Residue by Residue: A Minibinder Against a DUF6881 Domain Protein

The target is a DUF6881 domain-containing protein from Thermoactinomycetaceae: MAKEIATFTYVSVDWIHSHPDEPYKFFCELDSQRYETRKLVFYKNEAVGYASEHVEHLDFLSPEPYPDDLQYIFDQSNDYEVFVGTEIGKEVFELLWDRYVK
The starting binder is a 93-residue minibinder: SRRLREALRLIRDSTDRLIDYWAENPPSPWQRMQAVSRRARQLDHNFREIAADEGGPDAELAAEFRGEWQPAAATLDPRRMLAAAERLLARVE

The predicted pose of the binder on its target:
Amino acid sequence: MAKEIATFTYVSVDWIHSHPDEPYKFFCELDSQRYETRKLVFYKNEAVGYASEHVEHLDFLSPEPYPDDLQYIFDQSNDYEVFVGTEIGKEVFELLWDRYVK
Amino acid sequence: SRRLREALRLIRDSTDRLIDYWAENPPSPWQRMQAVSRRARQLDHNFREIAADEGGPDAELAAEFRGEWQPAAATLDPRRMLAAAERLLARVE
């Protein structure tokens, strides 16, 4: 009795800023309630973090869901930081996950 | 105590730089939540891993440090978190 019903949304967020320690890009898998279920995080020093229910490396799943409108994320932008959110395909996310996550 | 010092220095320095950066570049609420939460959970995670290494020289101390870190981490206040990291680091430097 296999069950594979979950509907996921995949997003890419670019984070343009001058902070040396914060990530510059995330890739997130969101469930139907828009909570992160898997996440990849790219840091400026070339480190890659990732998180899921089962693994945590240099990052953690957000405890809060994403808003329905990615524009809300962009609206957090100010004179110092710009966020750009884009929906991406599952296959793009899976390729990245398989490449970086042991 | 090398692993403990390294974990503490990483978070102490990273949190200090975050506070300094935000003095000139006020964060959005979303960015603040992400950055502070990440640091709070990272040090807790590092202590948990060190404590789980039974037989390692720092396992008991890491568990103690984790217990002392958690109240500061729960505030999600980077200045309180920085102060806690500094206090813990002083005990192993």

Everything below is in silico: the structures are modelled, and each verdict on binding is a prediction read from how a model judges the interface, not a measurement.

What happens when a leucine on the binder's first helix changes only its branching? The replacement is L18I. In the parent, here the starting design, binder Leu18 rests against target Glu22. The mutant is predicted to be neutral, so the parent stays as it is. Ile18 still lies against Glu22 and also reaches target His19. Leucine and isoleucine are nearly equal in size and greasiness, which probably explains why so little changes.

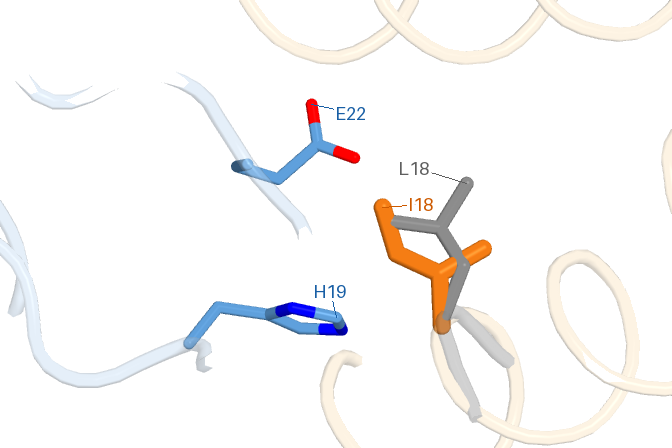
L18I on the binder, with target residues His19 and Glu22; the old side chain is gray, the new one orange and the target blue. The close-ups each come from a single predicted structure, whose polar contacts are dashed; a bond that most other predictions lack is treated as absent in the text.

Does a polar residue facing an aromatic ring do better as a purely greasy one? Binder Gln42, on the second helix, packs against target Phe60, and Q42L swaps its amide for a plain hydrocarbon. The predicted effect is negative, and the parent keeps Gln42. The model doesn't place Leu42 reliably, so its contacts can't be read. One inference is that the site, though beside a phenylalanine, favors a polar group.

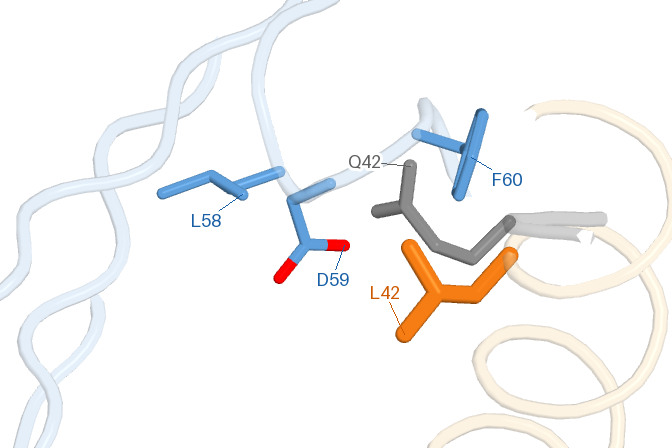
Q42L on the binder, with target residues Leu58, Asp59 and Phe60.

How much rests on an arginine that sits between two acids? Binder Arg38, in the second helix, forms salt bridges with target Glu22 and Asp59 and lies against Pro23. R38A cuts the side chain back to a methyl group. This mutant is predicted to be deleterious, and Arg38 stays. The modelled position of Ala38 is uncertain, but alanine has no charge to offer either acid, and that is the likely reason for the loss.

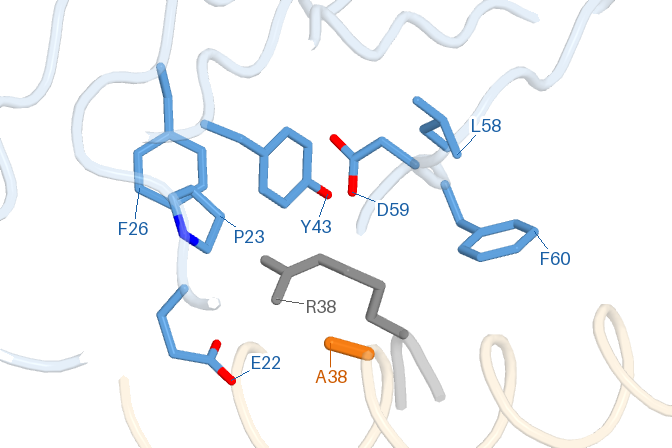
R38A on the binder, with the target residues around it, including Glu22, Pro23, Tyr43 and Asp59.

Can a smaller aromatic ring stand in for a tryptophan? Binder Trp30, near the start of the second helix, covers target Phe26, Tyr66, Gln76 and Phe83. The replacement is W30F. It is predicted to be neutral, and the parent is unchanged. Phe30 keeps Tyr66 and Phe83, gives up Phe26 and Gln76, and picks up Ile73. Nearby, binder Ser28 gains hydrogen bonds to target Glu81, and binder Arg38 gains one to Tyr43. Perhaps these offset the smaller ring; what the site seems to need is an aromatic side chain.

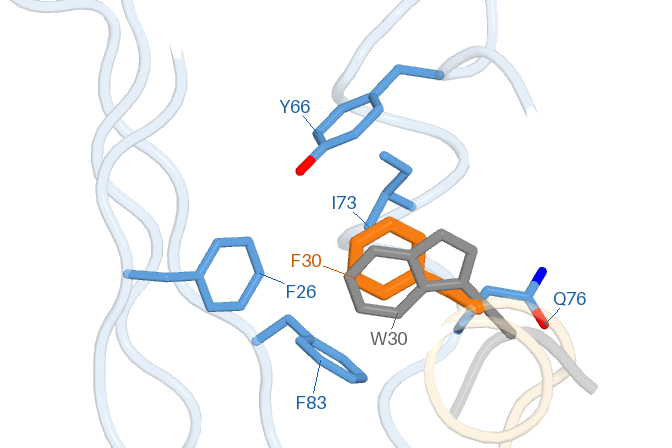
W30F on the binder, with target residues Phe26, Tyr66, Ile73, Gln76 and Phe83.

What if two polar-capable residues become aliphatic together? Y21V and R39I are made at once. Binder Tyr21, on the first helix, packs against target His19, while binder Arg39, on the second, forms a salt bridge with Glu22. The pair is predicted to be deleterious, and neither replacement is kept. The model is unsure where either new side chain sits. Isoleucine can't pair with an acid and valine has no aromatic ring, so either could be at fault; this mutant can't say which.

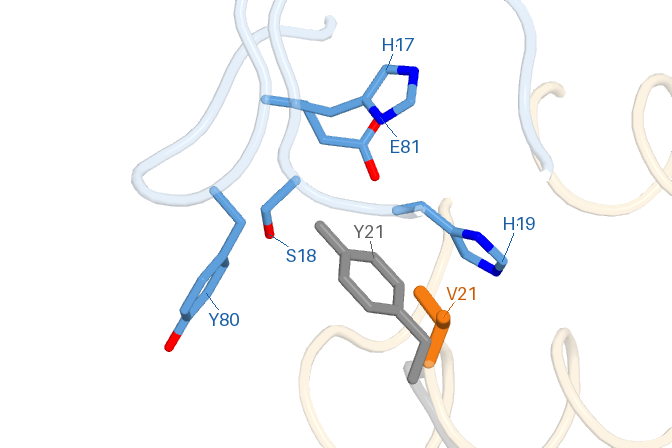
Y21V on the binder, laid onto the earlier design's pose, with target residues His17, Ser18, His19, Tyr80 and Glu81.

Another pair: what do N25H in the loop and A35S on the second helix do together? Binder Asn25 packs against target Tyr80, and binder Ala35 makes only slight contact with Glu22. The mutant is predicted to be beneficial, and becomes the new parent, carrying His25 and Ser35. His25 still packs on Tyr80, Ser35 now hydrogen-bonds to Glu22, and Arg38 gains a hydrogen bond to Tyr43. A hydroxyl beside an acid is a sensible match, but the gain belongs to the pair, since neither replacement is tested alone.

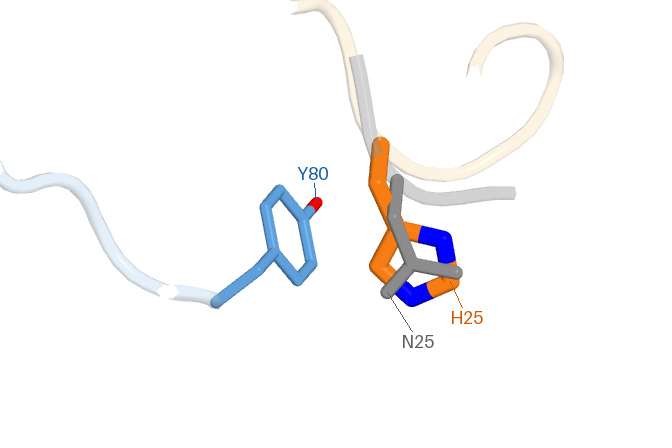
N25H on the binder, with target residue Tyr80.

What could a larger, ring-bearing side chain do beside a proline? Binder Ser37, on the second helix, only grazes target Pro63, and the replacement is S37H. The predicted effect is positive, so the parent now carries His37 as well. The imidazole ring packs on Pro63, where serine was too small to cover it, which is the likeliest source of the gain. The rest of the interface shifts too: binder Arg41 gains a salt bridge with Glu56, while some hydrogen bonds from Ser28, Gln31 and Arg41 disappear.

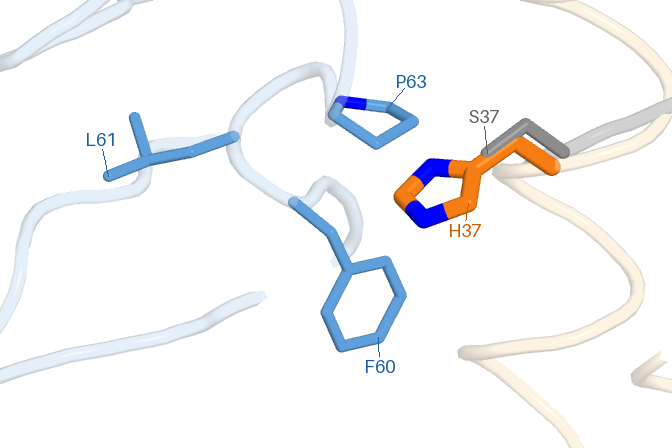
S37H on the binder, with target residues Phe60, Leu61 and Pro63.

Is that arginine at 41 needed, or can the helix do without its side chain? In the parent, binder Arg41 pairs with target Glu56 and packs on Phe60. R41G removes everything beyond the backbone. The prediction is deleterious, and Arg41 remains. Gly41 hardly meets Phe60 and has no charge for Glu56. Binder Gln42 gains a hydrogen bond to the backbone of Leu58, but this evidently doesn't make up for what is lost.

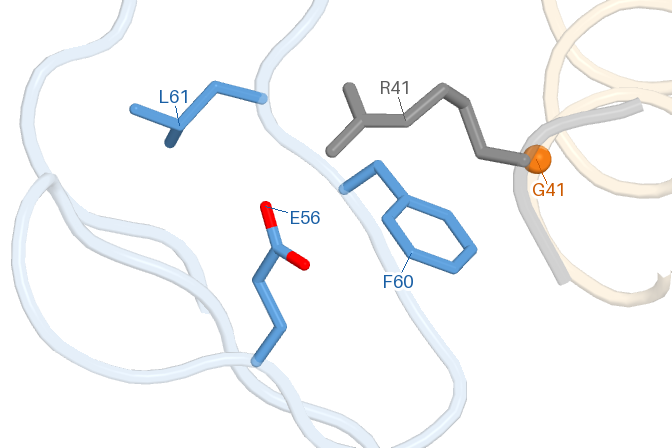
R41G on the binder, with target residues Glu56, Phe60 and Leu61.

Ser35 sits beside an acid, so what does an acid do there? In the parent, binder Ser35 hydrogen-bonds to target Glu22; the replacement is S35E. It is predicted to be strongly deleterious, and serine is kept. Glu35 packs on target Trp15 but brings its negative charge close to that of Glu22, and repulsion between them is the natural explanation. Contacts also vanish elsewhere, from binder Tyr21 to Ser18, Pro26 to Tyr80 and Gln31 to Trp15.

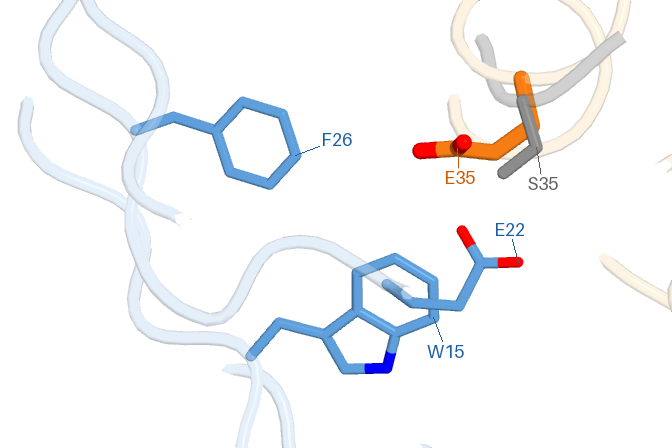
S35E on the binder, with target residues Trp15, Glu22 and Phe26.

Would an aromatic ring serve better than a flexible thioether at position 33? Binder Met33, on the second helix, packs against target Glu64, and M33F is the replacement. It is predicted to make no real difference, and methionine stays. Phe33 keeps the contact with Glu64 and adds one with Pro63. Both side chains are large and hydrophobic, so the site may simply accept either.

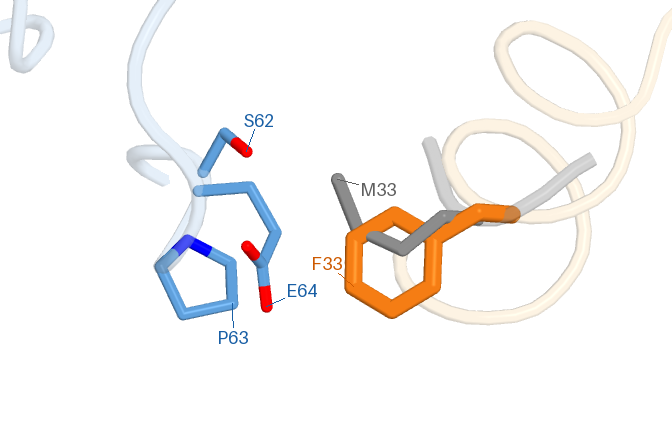
M33F on the binder, with target residues Ser62, Pro63 and Glu64.

If glycine is too little at position 41, what about the largest side chain of all? R41W replaces the binder arginine that pairs with target Glu56 and packs on Phe60. The predicted effect is again negative, and Arg41 stays. Trp41 touches plenty: it hydrogen-bonds to Glu56 and packs on Leu58, Asp59 and Phe60. His37 moves onto Phe60 too, while Gln42 and His45 lose it. What tryptophan shares with glycine is the absence of a positive charge, which suggests that the charge facing Glu56 matters more than added surface.

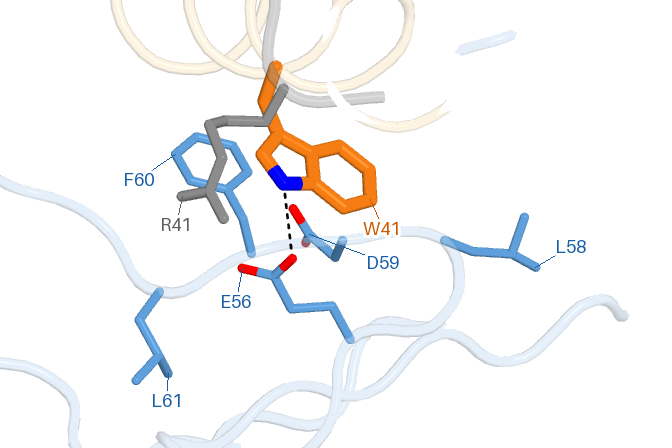
R41W on the binder, with target residues Glu56, Leu58, Asp59, Phe60 and Leu61.

With acids nearby, does a positive charge suit position 35? Binder Ser35 hydrogen-bonds to target Glu22, and S35R puts a long, charged side chain in its place. The mutant is predicted to be deleterious, and Ser35 is retained. Arg35 does find a partner, forming a salt bridge with Glu81 and packing on Trp15 and Glu22. But binder Arg38 loses its salt bridge with Asp59, its hydrogen bond to Tyr43 and its packing on Pro23. The newcomer probably costs more at its neighbor than it earns itself.

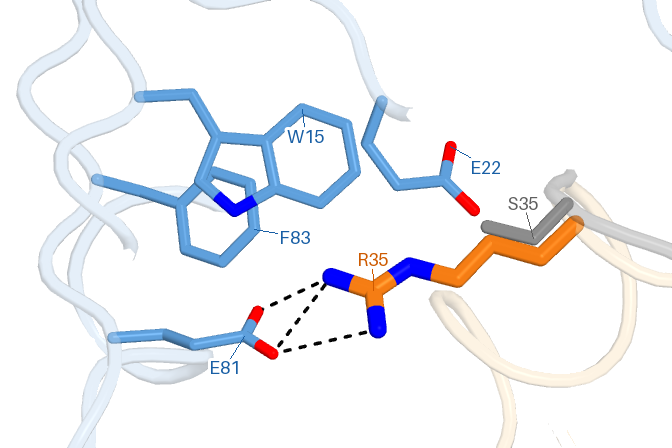
S35R on the binder, with target residues Trp15, Glu22, Glu81 and Phe83.

Can a tyrosine, with its ring and hydroxyl, fill in for Arg38? In the parent this binder residue forms salt bridges with target Glu22 and Asp59, hydrogen-bonds to Tyr43 and packs on Pro23, though target Lys39, also positive, is close by. R38Y is predicted to be strongly deleterious, so arginine stays. Tyr38 has no dependable modelled position. As with alanine, the positive charge between two acids is gone, and a bulky ring doesn't appear to replace it.

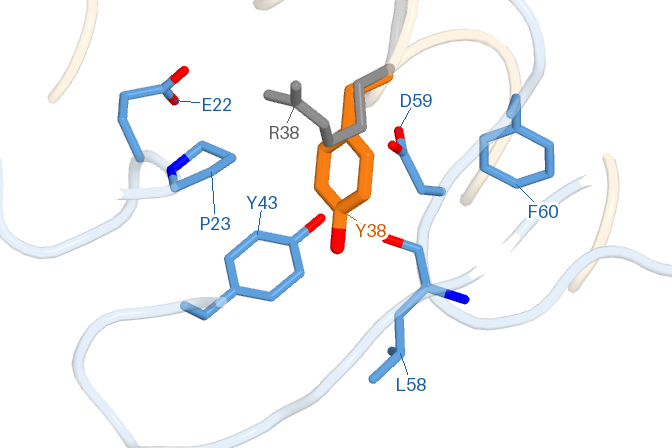
R38Y on the binder, laid onto the earlier design's pose, with target residues including Glu22, Pro23, Tyr43 and Asp59.

What do Y21H and H45L do as a pair? Binder Tyr21 packs on target Ser18 and His19, and binder His45, farther along the second helix, packs on Phe60. The double mutant is predicted to be neutral, and the parent keeps both original residues. His21 holds on to His19 but loses Ser18, and Leu45 still covers Phe60. Main contacts survive at both sites, which fits the flat result, though two opposing effects could also cancel.

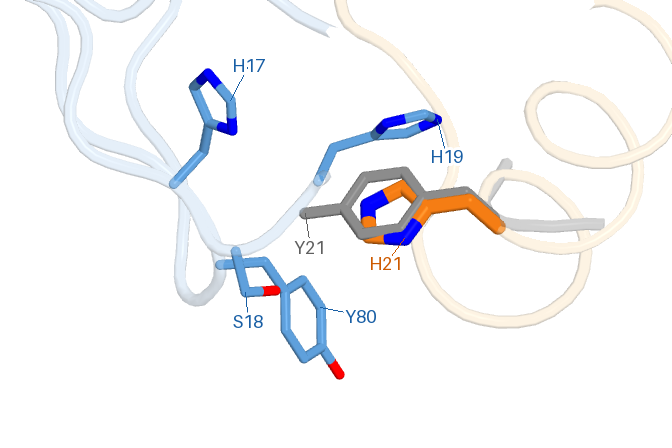
Y21H on the binder, with target residues His17, Ser18, His19 and Tyr80.

What if the charge at position 39 is reversed? Binder Arg39 forms a salt bridge with target Glu22, and R39D puts an acid there instead. This is predicted to be deleterious, and Arg39 is kept. Asp39 makes no lasting contact with the target, and Arg38 loses its links to Pro23, Tyr43 and Asp59. A negative side chain has nothing to offer Glu22, so the lost attraction is the simplest reading.

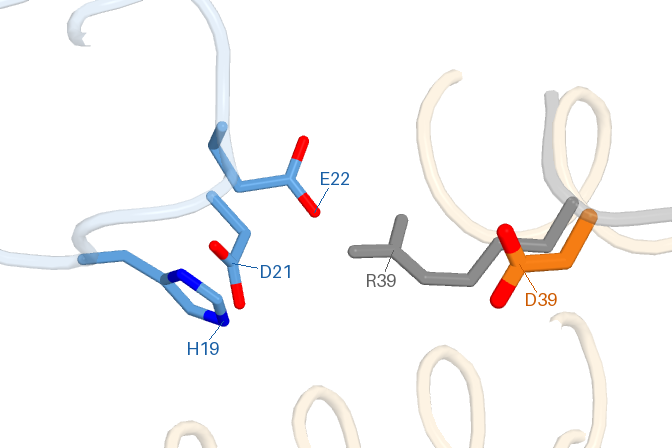
R39D on the binder, with target residues His19, Asp21 and Glu22.

Y21H returns with a different companion: what does it do beside R17W? Binder Arg17, on the first helix, forms a salt bridge with target Asp21, and Tyr21 packs on Ser18 and His19. Together the two are predicted to be strongly deleterious, and neither is adopted. Trp17 packs on His19 and Pro20 but can't form the salt bridge, while His21 keeps His19. Since Y21H was tolerated in its earlier pairing, suspicion falls on R17W, but it is never tested alone.

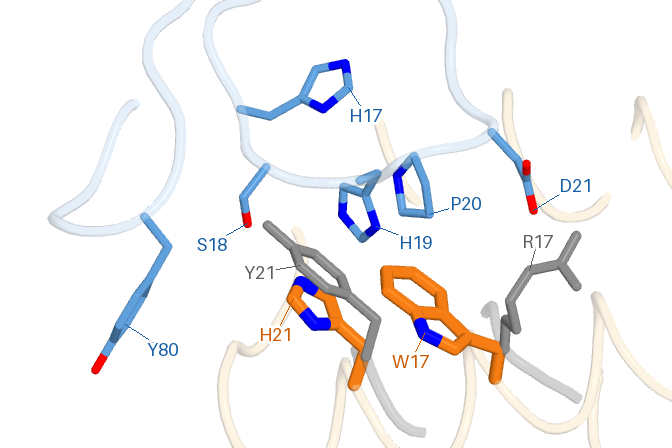
Y21H and R17W on the binder, with target residues including Ser18, His19, Pro20 and Asp21.

Leucine has been tried at position 42; how does the smaller valine compare? Binder Gln42 packs on target Phe60, and the replacement is Q42V. The predicted effect is negative, and glutamine stays. Val42 still packs on Phe60, so the contacts alone don't explain the drop. Both aliphatic replacements lack glutamine's polar amide, which may be what the site misses.

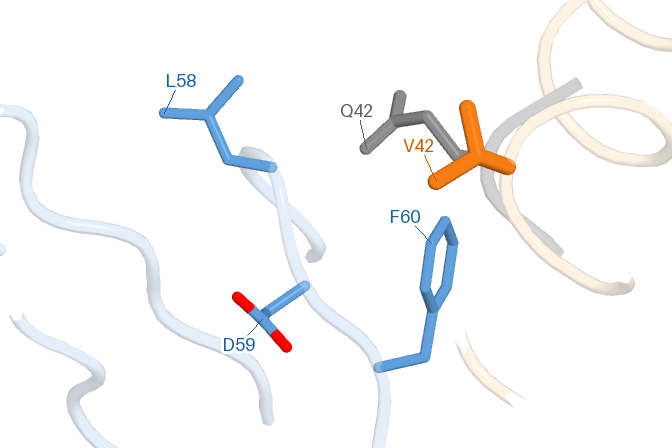
Q42V on the binder, with target residues Leu58, Asp59 and Phe60.

Does shortening a side chain while keeping its amide matter at position 31? Binder Gln31, near the start of the second helix, packs on target Trp15 and Phe83. Q31N is predicted to be neutral, and the parent keeps glutamine. Asn31 stays against both aromatics and gains a hydrogen bond to Glu81, while Arg38 loses its hydrogen bond to Tyr43. With the same chemistry at nearly the same size, a small net effect is unsurprising.

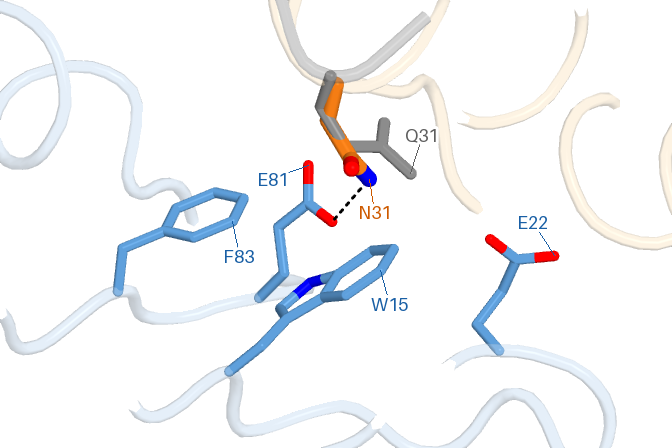
Q31N on the binder, with target residues Trp15, Glu22, Glu81 and Phe83.

And if position 31 has no side chain at all? Q31G takes away the group that packs on target Trp15 and Phe83. The mutant is predicted to be strongly beneficial, and it becomes the parent, now with Gly31. Gly31 itself only skims Trp15, Glu81 and Phe83, but binder Gln34 now packs on Trp15. Perhaps an emptied site lets Gln34 in where asparagine still filled the space. That is a tentative reading, because glycine usually loosens a helix and the contacts don't account for so large a gain.

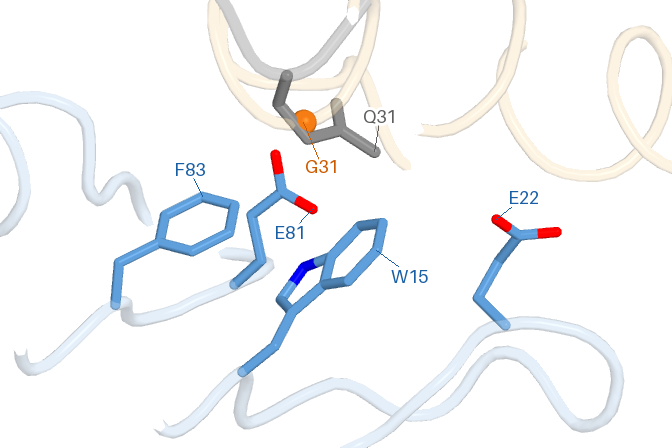
Q31G on the binder, with target residues Trp15, Glu22, Glu81 and Phe83.

That last mutant is the best design overall. It carries N25H, A35S, S37H and Q31G, and is predicted to bind far better than the start: SRRLREALRLIRDSTDRLIDYWAEHPPSPWGRMQSVHRRARQLDHNFREIAADEGGPDAELAAEFRGEWQPAAATLDPRRMLAAAERLLARVE

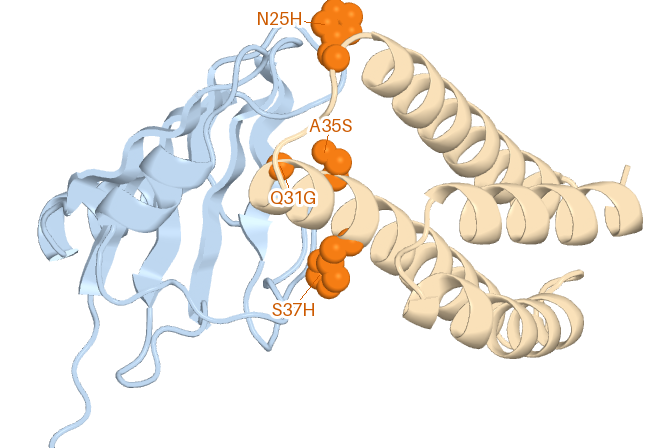
The whole final complex, with the target in pale blue, the binder in pale orange and the side chains that differ from the start as orange spheres.

What does this target want from a binder? Above all, the predictions favor positive charge facing its acids. Arg38, between Glu22 and Asp59, and Arg41, facing Glu56, each fail with both replacements tried. Arg39, facing Glu22, should also stay positive: aspartate does worse there, as does isoleucine, though the latter came with a second change. Arg17, opposite Asp21, probably belongs with them, but its only test was in a pair. Arg48 also pairs with Glu56 in the model but is never varied.

Between these charges, the predictions favor small or polar side chains at particular points. Position 35 suits serine better than either glutamate, which crowds Glu22 with like charge, or arginine, which disturbs Arg38; whether serine beats the original alanine isn't isolated. Position 42 favors glutamine over leucine or valine, and position 31 favors glycine over glutamine, for reasons only partly visible.

Rings and greasy surfaces do the rest. Position 30 calls for an aromatic to cover Tyr66 and Phe83, with tryptophan and phenylalanine about equal. Histidine at 37 suits Pro63 better than serine. Positions 18 and 33 accept similar hydrophobic residues. Histidine at 25 sits well on Tyr80, though its own share of the gain is unknown, and positions 21 and 45 remain open because they changed only in pairs.

The things to avoid are losing an arginine's charge for the sake of more contact, placing an acid near Glu22, and assuming that a side chain touching the target must be helping.